Stepwise changes to an antibody Fv against a Zooshikella cold shock domain-containing protein

The target was a cold shock domain-containing protein from Zooshikella, possibly a single domain of it: MNTQCVGHVKWYCQNNGIGCIDIDGVIQVYINHSSFKEPGRYQLTPGQEVRLLLSRKGKGTHLASHVSPI

The starting Fv, numbered sequentially along each chain, was: VH: QVQLVQSGAEVKKPGSSVKVSCKAFGGSISNLVLSWVRQAPGQGLEWMGRISALFDAANYAQKFQGRVTLIADKSTNTAYMELSSLRSEDTAVYYCAGVRTGTLHLALEIWGQGTMVTVSS VL: DIQMTQSPSSLSASVGDRVTITCRASQGISNDLAWYQQKPEKAPKSLIYAASSLESGVPSRFSGSGSGTDFTLTISSLQPEDFATYYCQQDYNVPATFGGGTKVEIK

Predicted structure:
């Protein structure tokens, strides 16, 4: 089940295209190149607002997809 | 606009458990991130944990990990805080407090009225 | 855990005085700092979020400043209804700790 939500960048490594998004202070989810809605090179900074689809991947883990900067 | 209304005061024995309810009116708890905060008599505020009903996810202060369970029941629009193995030091007013989902800063904008829990032998 | 140190623990002031309350975090918390007002026998009320953003309906005599570790709540002209205890809270990391509070008494 995919839920559209707003998250905020916790950290982002531009060189590797990986990062972590915080959602409401209750979920932290890792992202990579394939997580983004549109292909491209992104510069994300801590606190930056993003939209994403959040899905549950068993055992309380979550997966982010369709990530897009606001 | 959204109001949080909590259950009434409770008197408990050491070693027992308490379950405090927090019902939302004027909005869905699915749109809120709900925190639980307690205040012992004459003392300051202490954060216990928070829950998102939308994501079925909770975080707890390590001090309370293993003793506190936060529950959100979307069907009744009610959140619960259950605290087990009560001790006299758990005597406090317990608040539920919330903020809309998706906000960067999780300041607690909506507060319930508080529930006094007294633990005495 | 991030410790939040508030000072002073209490103060007395006259109506019309400028009141300053400080809050210091044990580590950097950016601007992830809120201020609350609590009157006796009542739930706290949110005044300020993001260190300096005033909540809707809060009088403009209240203001917040600071970032990183040092934060200030200011009441520019104290009113009788401002008699209360004020708390800061960080929400940079779990647990979202509160300061110890500052009791403001009106002379």
């Amino acid at each position: 089940m995919n839920t559209q939500c707003v998250g905020h960048v916790k950290w982002y490594c531009q060189n590797n295209g990986i990062g972590c998004i915080d959602i409401d202070g209750v979920i932290q989810v890792y992202i990579n190149h394939s997580s983004f809605k549109e292909p491209g090179r992104y510069q994300l900074t801590p606190g930056q607002e993003v939209r994403l689809l959040l899905s549950r991947k068993g055992k309380g883990t979550h997966l982010a997809s369709h990530v897009s900067p606001i | 606009q959204v109001q949080l209304v909590q259950s009434g005061a409770e008197v408990k024995k050491p070693g027992s458990s308490v379950k405090v309810s927090c019902k939302a009116f004027g909005g869905s708890i699915s749109n809120l991130v709900l925190s639980w905060v307690r205040q012992a008599p004459g003392q300051g505020l202490e954060w216990m944990g928070r829950i998102s009903a939308l994501f079925d996810a909770a975080n707890y202060a390590q001090k309370f990990q293993g003793r506190v369970t936060l529950i959100a029941d979307k069907s009744t629009n009610t959140a619960y805080m259950e605290l087990s193995s009560l001790r006299s030091e758990d005597t406090a007013v317990y608040y539920c407090a919330g903020v809309r989902t998706g906000t960067l800063h999780l300041a607690l904008e909506i507060w319930g009225q508080g529930t006094m829990v007294t633990v005495s032998s | 855990d991030i410790q939040m140190t508030q000072s002073p623990s209490s103060l007395s002031a006259s109506v019309g005085d400028r009141v300053t309350i400080t809050c210091r975090a044990s580590q950097g918390i950016s601007n992830d700092l809120a201020w609350y007002q609590q009157k006796p026998e009542k739930a706290p009320k949110s005044l300020i979020y993001a260190a300096s953003s005033l909540e809707s309906g809060v009088p403009s005599r209240f203001s917040g400043s600071g970032s990183g570790t040092d934060f200030t709540l200011t009441i520019s002209s104290l009113q009788p209804e401002d008699f209360a205890t004020y708390y800061c809270q960080q929400d940079y990391n779990v647990p979202a700790t509160f300061g110890g509070g500052t009791k403001v008494e009106i002379k």

All structures and effects on binding described here were computed predictions, and none was measured.

The first step made the swap heavy I51→Y in CDR-H2, where the isoleucine only grazed target V26. It was predicted to be deleterious, so the starting design remained the incumbent, the best so far. The tyrosine was equally peripheral, but heavy T101 traded packing for a hydrogen bond with target D24, and heavy L104 shifted from target H8 to E49. The cost may have come from this indirect rearrangement of CDR-H3.

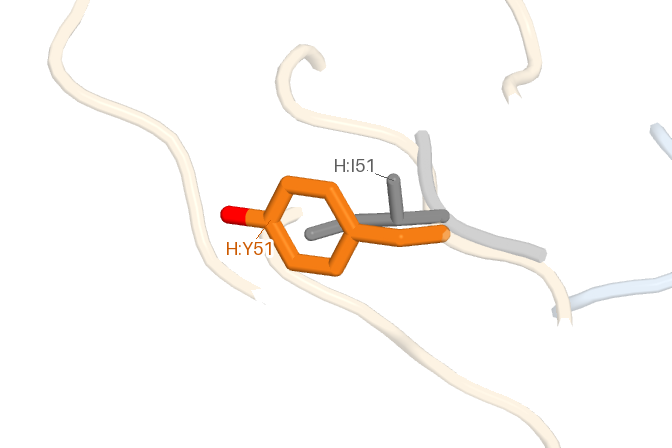
Heavy I51→Y is shown with the old side chain gray and the new one orange, while target residues, blue in other close-ups, are too distant to appear. Throughout, dashed lines are the polar contacts of just the one model drawn; the description keeps to bonds found in a majority of the models.

The second step combined heavy R50→Y + A57→G + L104→I. R50 had hydrogen-bonded to the target G25 backbone and lain against G25 and V26, A57 had touched target V26 and I27, and L104 had rested on target H8 and G47. The prediction was strongly deleterious. No reliable binding pose emerged, so no single swap could be blamed, although losing the arginine and the alanine methyl together may have undermined the contact around target V26.

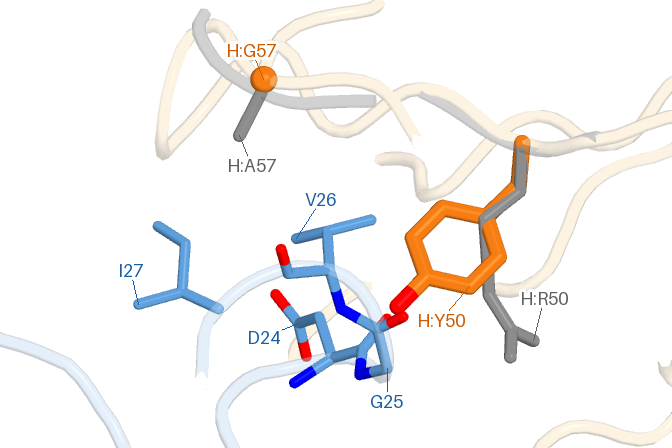
Heavy R50→Y + A57→G is laid onto the earlier design's pose beside target D24, G25, V26 and I27.

Heavy R50→N was then tried alone, replacing the same arginine at target G25 and V26. This was predicted to be deleterious. Asparagine kept the backbone hydrogen bond but lost the packing, and heavy A57 also left target V26. Gains elsewhere, including a salt bridge from heavy D56 to target R56, did not compensate, suggesting that arginine's long side chain mattered as well as its polar tip.

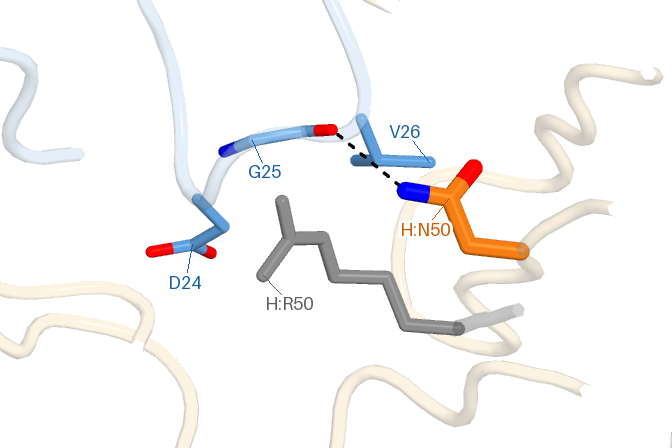
Heavy R50→N is shown with target D24, G25 and V26.

Next came heavy F55→K + T101→K + G102→S. F55 had covered target T3, C5, I23, I27 and L54, with a backbone hydrogen bond to target R56. T101 had leaned on target D24, to which the G102 backbone was hydrogen-bonded. A large deleterious effect was predicted, and the complex could not be modelled with confidence. Placing a charged lysine on a mostly hydrophobic patch was a plausible cause, though it was not isolated.

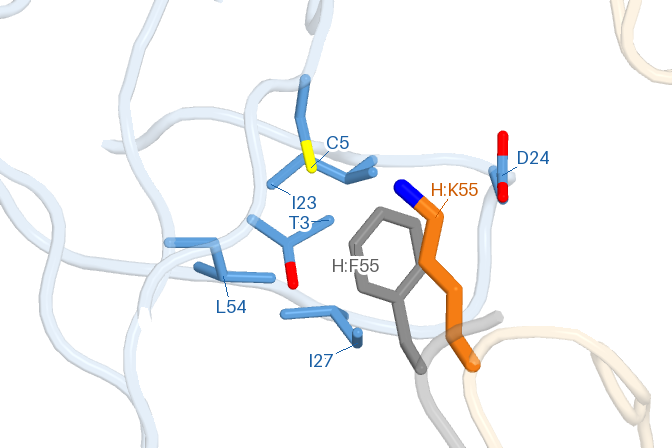
Heavy F55→K is shown with target T3, C5, I23, D24, I27 and L54.

The fifth step was heavy V33→P + N59→Q + T103→S. V33 had sat against target D24, N59 had hydrogen-bonded to the target G25 backbone and touched V26, and T103 had skimmed target H8 and D24. The set was predicted to be strongly deleterious. With no dependable pose, contacts could not explain this, although proline, which restricts the backbone, might have distorted CDR-H1.

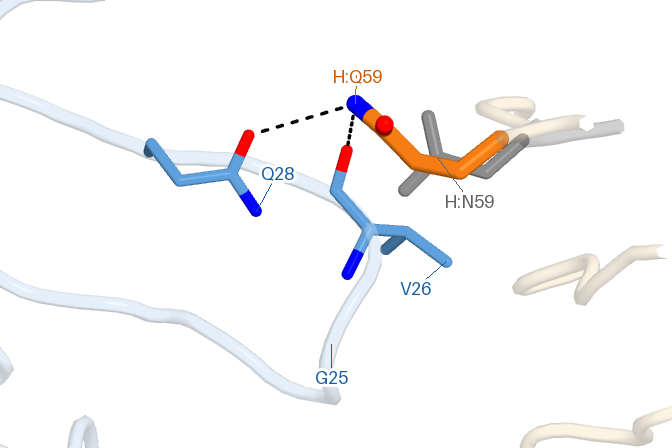
Heavy N59→Q appears beside target G25, V26 and Q28.

Both chains changed in heavy L104→V + heavy L106→F + light V94→I. L104 had contacted target H8 and G47, L106 had pressed on target D24, and V94 had just reached target G25. Together the swaps were predicted to be deleterious. The valine touched target H8 and E49, the phenylalanine spanned target D24 and G25, and the isoleucine stayed marginal. These modest shifts offered no clear explanation.

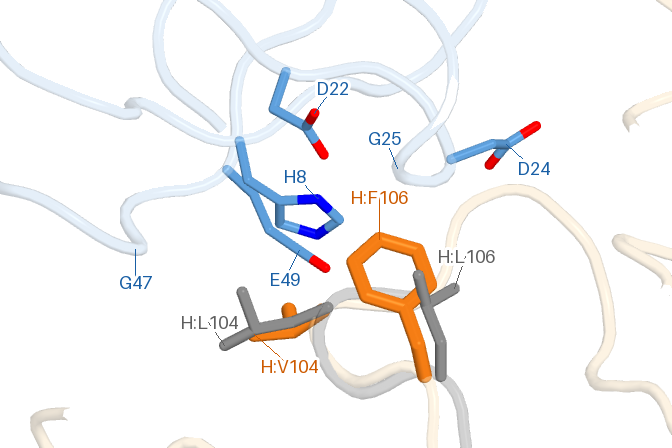
Heavy L106→F + L104→V is shown with target H8, D22, D24, G25, G47 and E49.

The seventh step introduced heavy L54→Y + heavy F55→L + light V94→N. Heavy L54 had made no lasting contact, F55 had occupied the hydrophobic patch around target I23 and I27, and V94 had brushed target G25. This combination was predicted to be beneficial and became the incumbent.

Heavy Y54 lay against target T3 and hydrogen-bonded to the Q4 backbone, while the smaller heavy L55 retained target I23 and I27 and its backbone bond to target R56. Light N94 hydrogen-bonded to the target G25 backbone as heavy R50 lost its own bond there, and the heavy D56 backbone gained a bond to target R56. Polar side chains reaching exposed target backbone probably outweighed the lost phenylalanine contacts, but the credit could not be divided among the swaps.

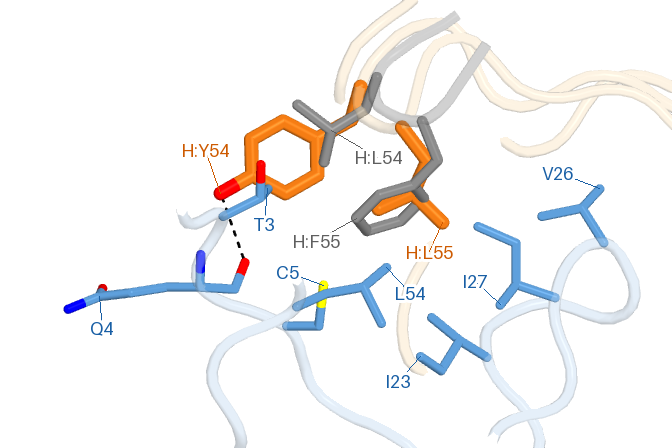
Heavy F55→L + L54→Y is shown with target T3, Q4, C5, I23, V26, I27 and L54.

The new incumbent received heavy V33→R + L55→V + T101→H. V33 and T101 had both touched target D24, and L55 had covered target I23 and I27. The predicted effect was strongly deleterious, with no trustworthy pose. Arginine may have been too bulky for position 33 despite the nearby acid, or valine too short for the hydrophobic patch.

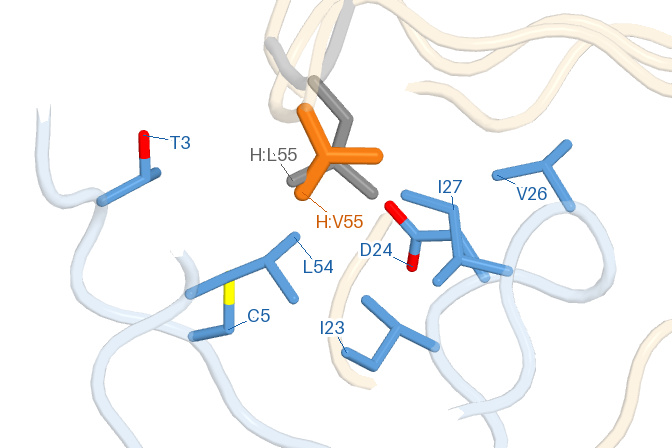
Heavy L55→V is shown with target T3, C5, I23, D24, V26, I27 and L54.

The ninth step, heavy L34→I, altered a CDR-H1 residue with no stable target contact. It was predicted to be neutral and was not kept. Isoleucine also stayed off the target, which probably explained the tolerance, although the backbone bond from heavy D56 to target R56 disappeared.

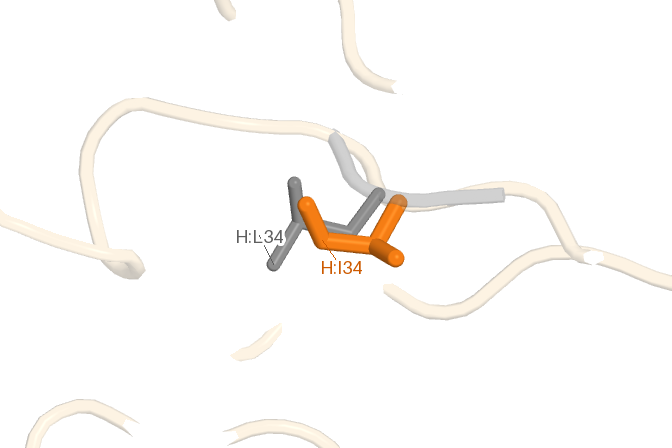
Heavy L34→I is shown with no target residue near enough to draw.

Heavy T101→R then replaced the threonine lying against target D24. The swap was predicted to be deleterious. Arginine kept that packing and added a salt bridge, heavy S52 also engaged target D24, and heavy R50 regained its bond to target G25. However, heavy G102 lost its backbone bond to target D24, heavy L104 left target G47, and heavy A57 left target V26. In this background, forming the charge pair apparently displaced more useful contacts.

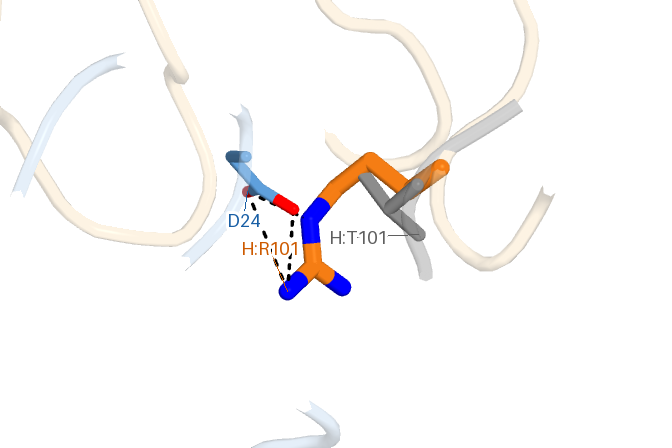
Heavy T101→R appears beside target D24.

The eleventh step made light D32→Y in CDR-L1, where the aspartate had no consistent contact with the target. The prediction was beneficial, and the swap was carried forward. Tyrosine only grazed target G47, while heavy R50 recovered its hydrogen bond to the target G25 backbone. So slight a direct contact explained little, and the gain may have reflected a subtle reseating of the Fv.

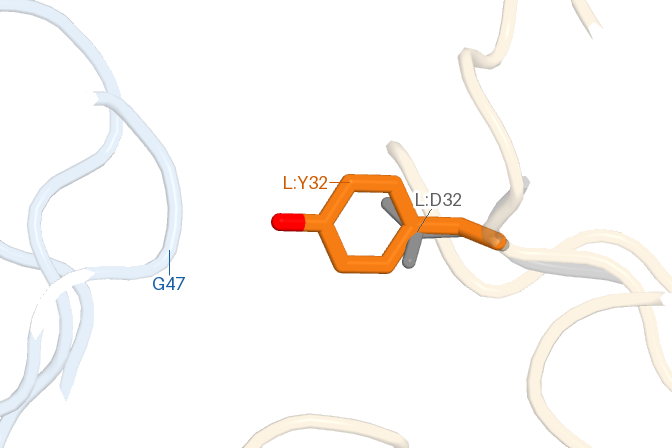
Light D32→Y appears beside target G47.

Heavy L34→I + T101→R + T103→Q followed. L34 had been away from the target, T101 against target D24, and T103 at the fringe of target H8 and D24. The set was predicted to be neutral, leaving the incumbent in place. Each new residue behaved much like its predecessor, with arginine touching D24 but forming no salt bridge. The surrounding contacts survived, perhaps explaining why the earlier penalty for arginine was not seen.

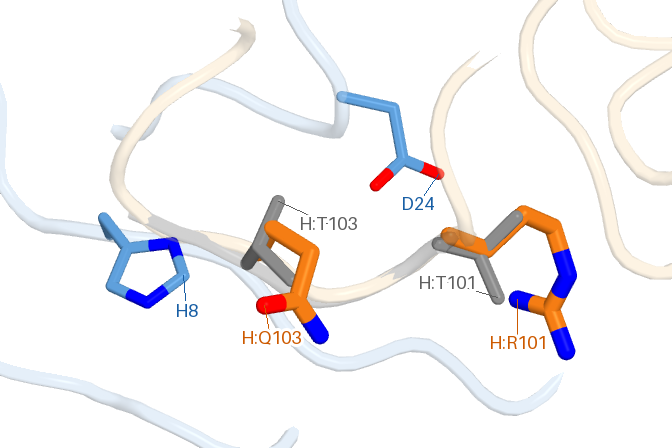
Heavy T101→R + T103→Q is shown with target H8 and D24.

The thirteenth step was heavy V99→A + heavy T103→Q + light Y32→D. V99 had no persistent contact, T103 had skimmed target H8 and D24, and Y32 had brushed target G47. A neutral effect was predicted, and the incumbent stood. Glutamine remained marginal, and neither alanine nor aspartate engaged the target. Reversing the light-chain swap thus carried no evident cost here, so its benefit may have depended on context or been replaced by the other swaps.

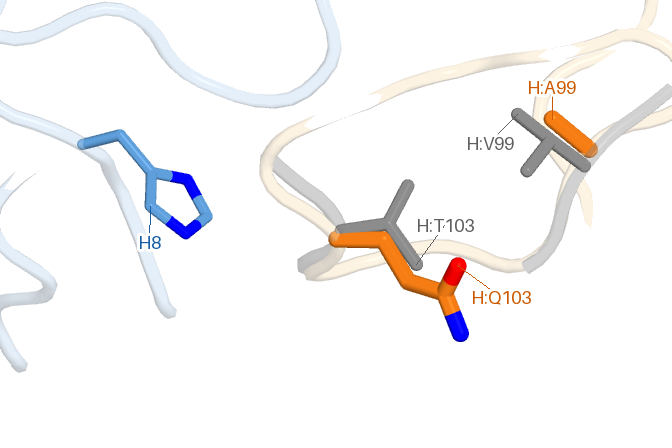
Heavy T103→Q + V99→A is shown with target H8.

Heavy A107→S changed a CDR-H3 residue that had no steady partner on the target. It was predicted to be neutral and was set aside. Serine found no partner either, so the added hydroxyl presumably had little to act on.

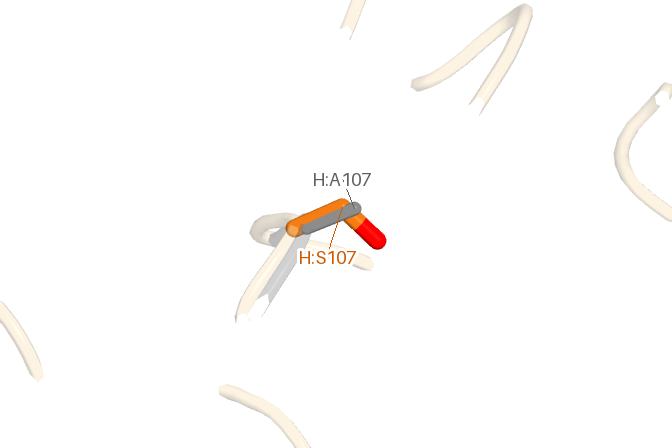
Heavy A107→S is shown with no target residue within drawing distance.

The fifteenth step returned to CDR-H2 with heavy I51→T + S52→A + N59→D. S52 had rested on target V26, I51 had grazed it, and N59 by now only skirted target G25 and V26. The combination was predicted to be strongly deleterious. No convincing pose was obtained, leaving the cause uncertain, though the new negative charge may have been poorly suited to a target loop bearing D24 and backbone carbonyls.

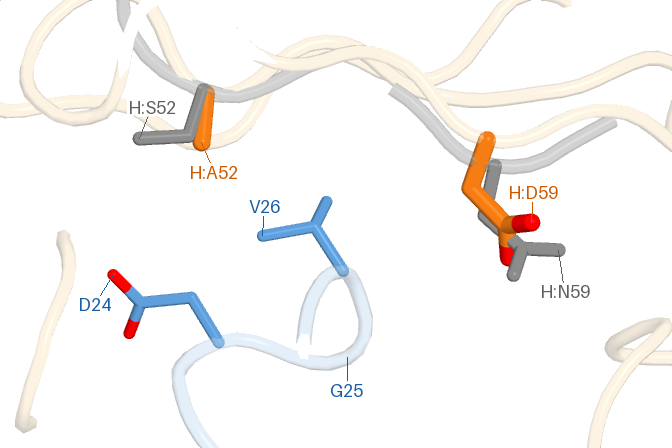
Heavy N59→D + S52→A is laid onto the earlier design's pose beside target D24, G25 and V26.

Next was heavy Y54→V + D56→N + L104→I. Y54 had engaged target T3 and the Q4 backbone, D56 had formed a salt bridge with target R56, and L104 had lain on target H8 and G47. The prediction was deleterious by a wide margin. Valine scarcely reached T3 and asparagine made no stable contact, whereas isoleucine kept its packing and added a backbone hydrogen bond to H8. The losses in CDR-H2 were therefore the likelier cause.

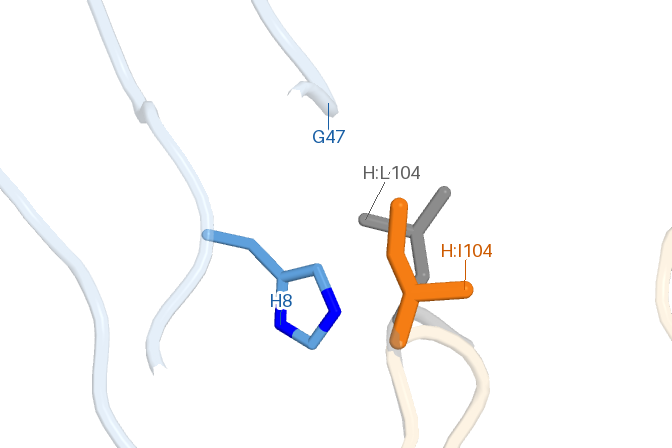
Heavy L104→I appears beside target H8 and G47.

The seventeenth step combined heavy L34→I + I51→Y + T101→R. L34 had no lasting contact, I51 had brushed target V26, and T101 had leaned on target D24. The set was predicted to be beneficial and became the incumbent. I34 remained off the target, Y51 grazed V26, and R101 only just reached D24, so the contacts did not account for the gain. Tried singly on earlier incumbents, these swaps had been neutral or deleterious in the predictions, suggesting that their effect depended on one another or on the changes already adopted.

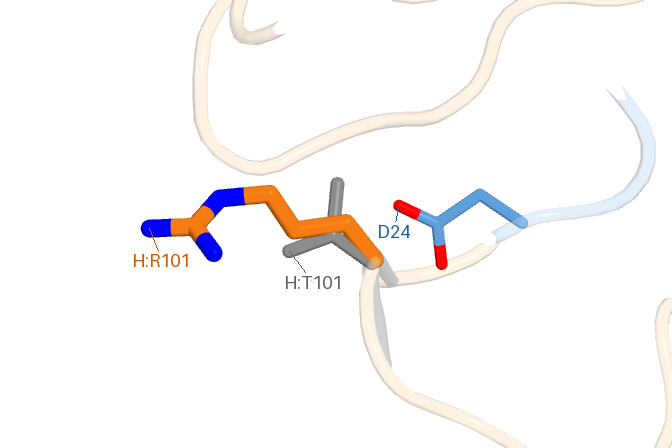
Heavy T101→R is shown with target D24.

Heavy L55→P + N59→Q + L104→V was applied to that design. L55 had covered target I23 and I27, N59 had skirted target G25 and V26, and L104 had touched target H8 and G47. A strongly deleterious effect was predicted. Proline nevertheless contacted target I23, V26, I27 and L54, glutamine touched target V26 and hydrogen-bonded to its backbone, and valine kept leucine's partners. Heavy S52 and R101 also gained contact with target D24, but heavy Y54 lost its bond to the target Q4 backbone. That loss, perhaps with strain from proline in CDR-H2, may have outweighed the additions.

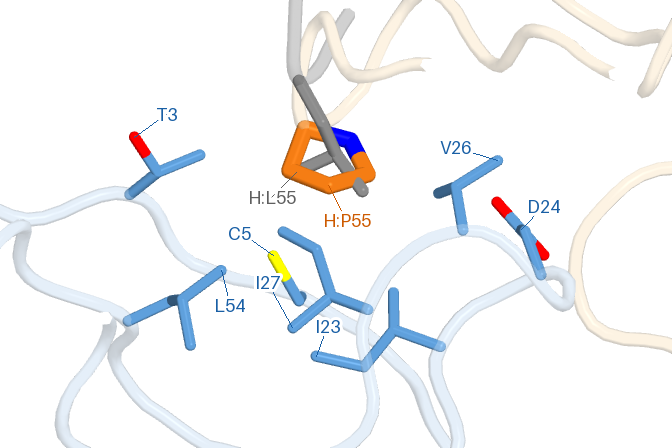
Heavy L55→P is shown with target T3, C5, I23, D24, V26, I27 and L54.

The best design overall came from the seventeenth step and carried heavy L34→I + I51→Y + L54→Y + F55→L + T101→R with light D32→Y + V94→N. Its interface was modelled with confidence, and it was predicted to be a large improvement on the start. Its sequence was: VH: QVQLVQSGAEVKKPGSSVKVSCKAFGGSISNLVISWVRQAPGQGLEWMGRYSAYLDAANYAQKFQGRVTLIADKSTNTAYMELSSLRSEDTAVYYCAGVRRGTLHLALEIWGQGTMVTVSS VL: DIQMTQSPSSLSASVGDRVTITCRASQGISNYLAWYQQKPEKAPKSLIYAASSLESGVPSRFSGSGSGTDFTLTISSLQPEDFATYYCQQDYNNPATFGGGTKVEIK

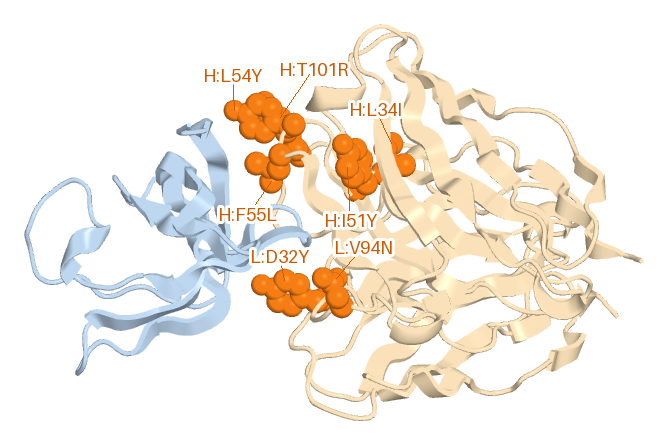
The whole final complex is shown with the target pale blue, the binder pale orange and the side chains that differ from the start as orange spheres.

Overall, the predictions favored a binder that surrounded the target's D24–G25 loop and the adjoining strand residues. Heavy V33 and L106 supplied aliphatic packing against target D24, and heavy G102 supplied a backbone hydrogen bond. The long heavy R50 and the polar light N94 bonded to the target G25 backbone, while the small heavy S52 and A57 fitted against target V26. Beside them, the favored design had a hydrophobic leucine at heavy 55 on target I23 and I27, and a tyrosine at heavy 54 reaching target T3 and the Q4 backbone. It retained the acidic heavy D56 and kept heavy L104 on target H8 and G47, while the light Y92 backbone and light N93 hydrogen-bonded to target K10.

The predictions disfavored shortening heavy R50 to asparagine. They also disfavored combinations that put lysine, valine or proline at heavy 55, put proline or arginine at heavy 33, removed heavy Y54 and D56 together, or replaced heavy N59 or L104, although none of those swaps was tested alone. Tyrosine at heavy 51 and arginine at heavy 101 were favored only in combination. Extra contacts, even a salt bridge to target D24, were not predicted to help when they came at the expense of the existing fit.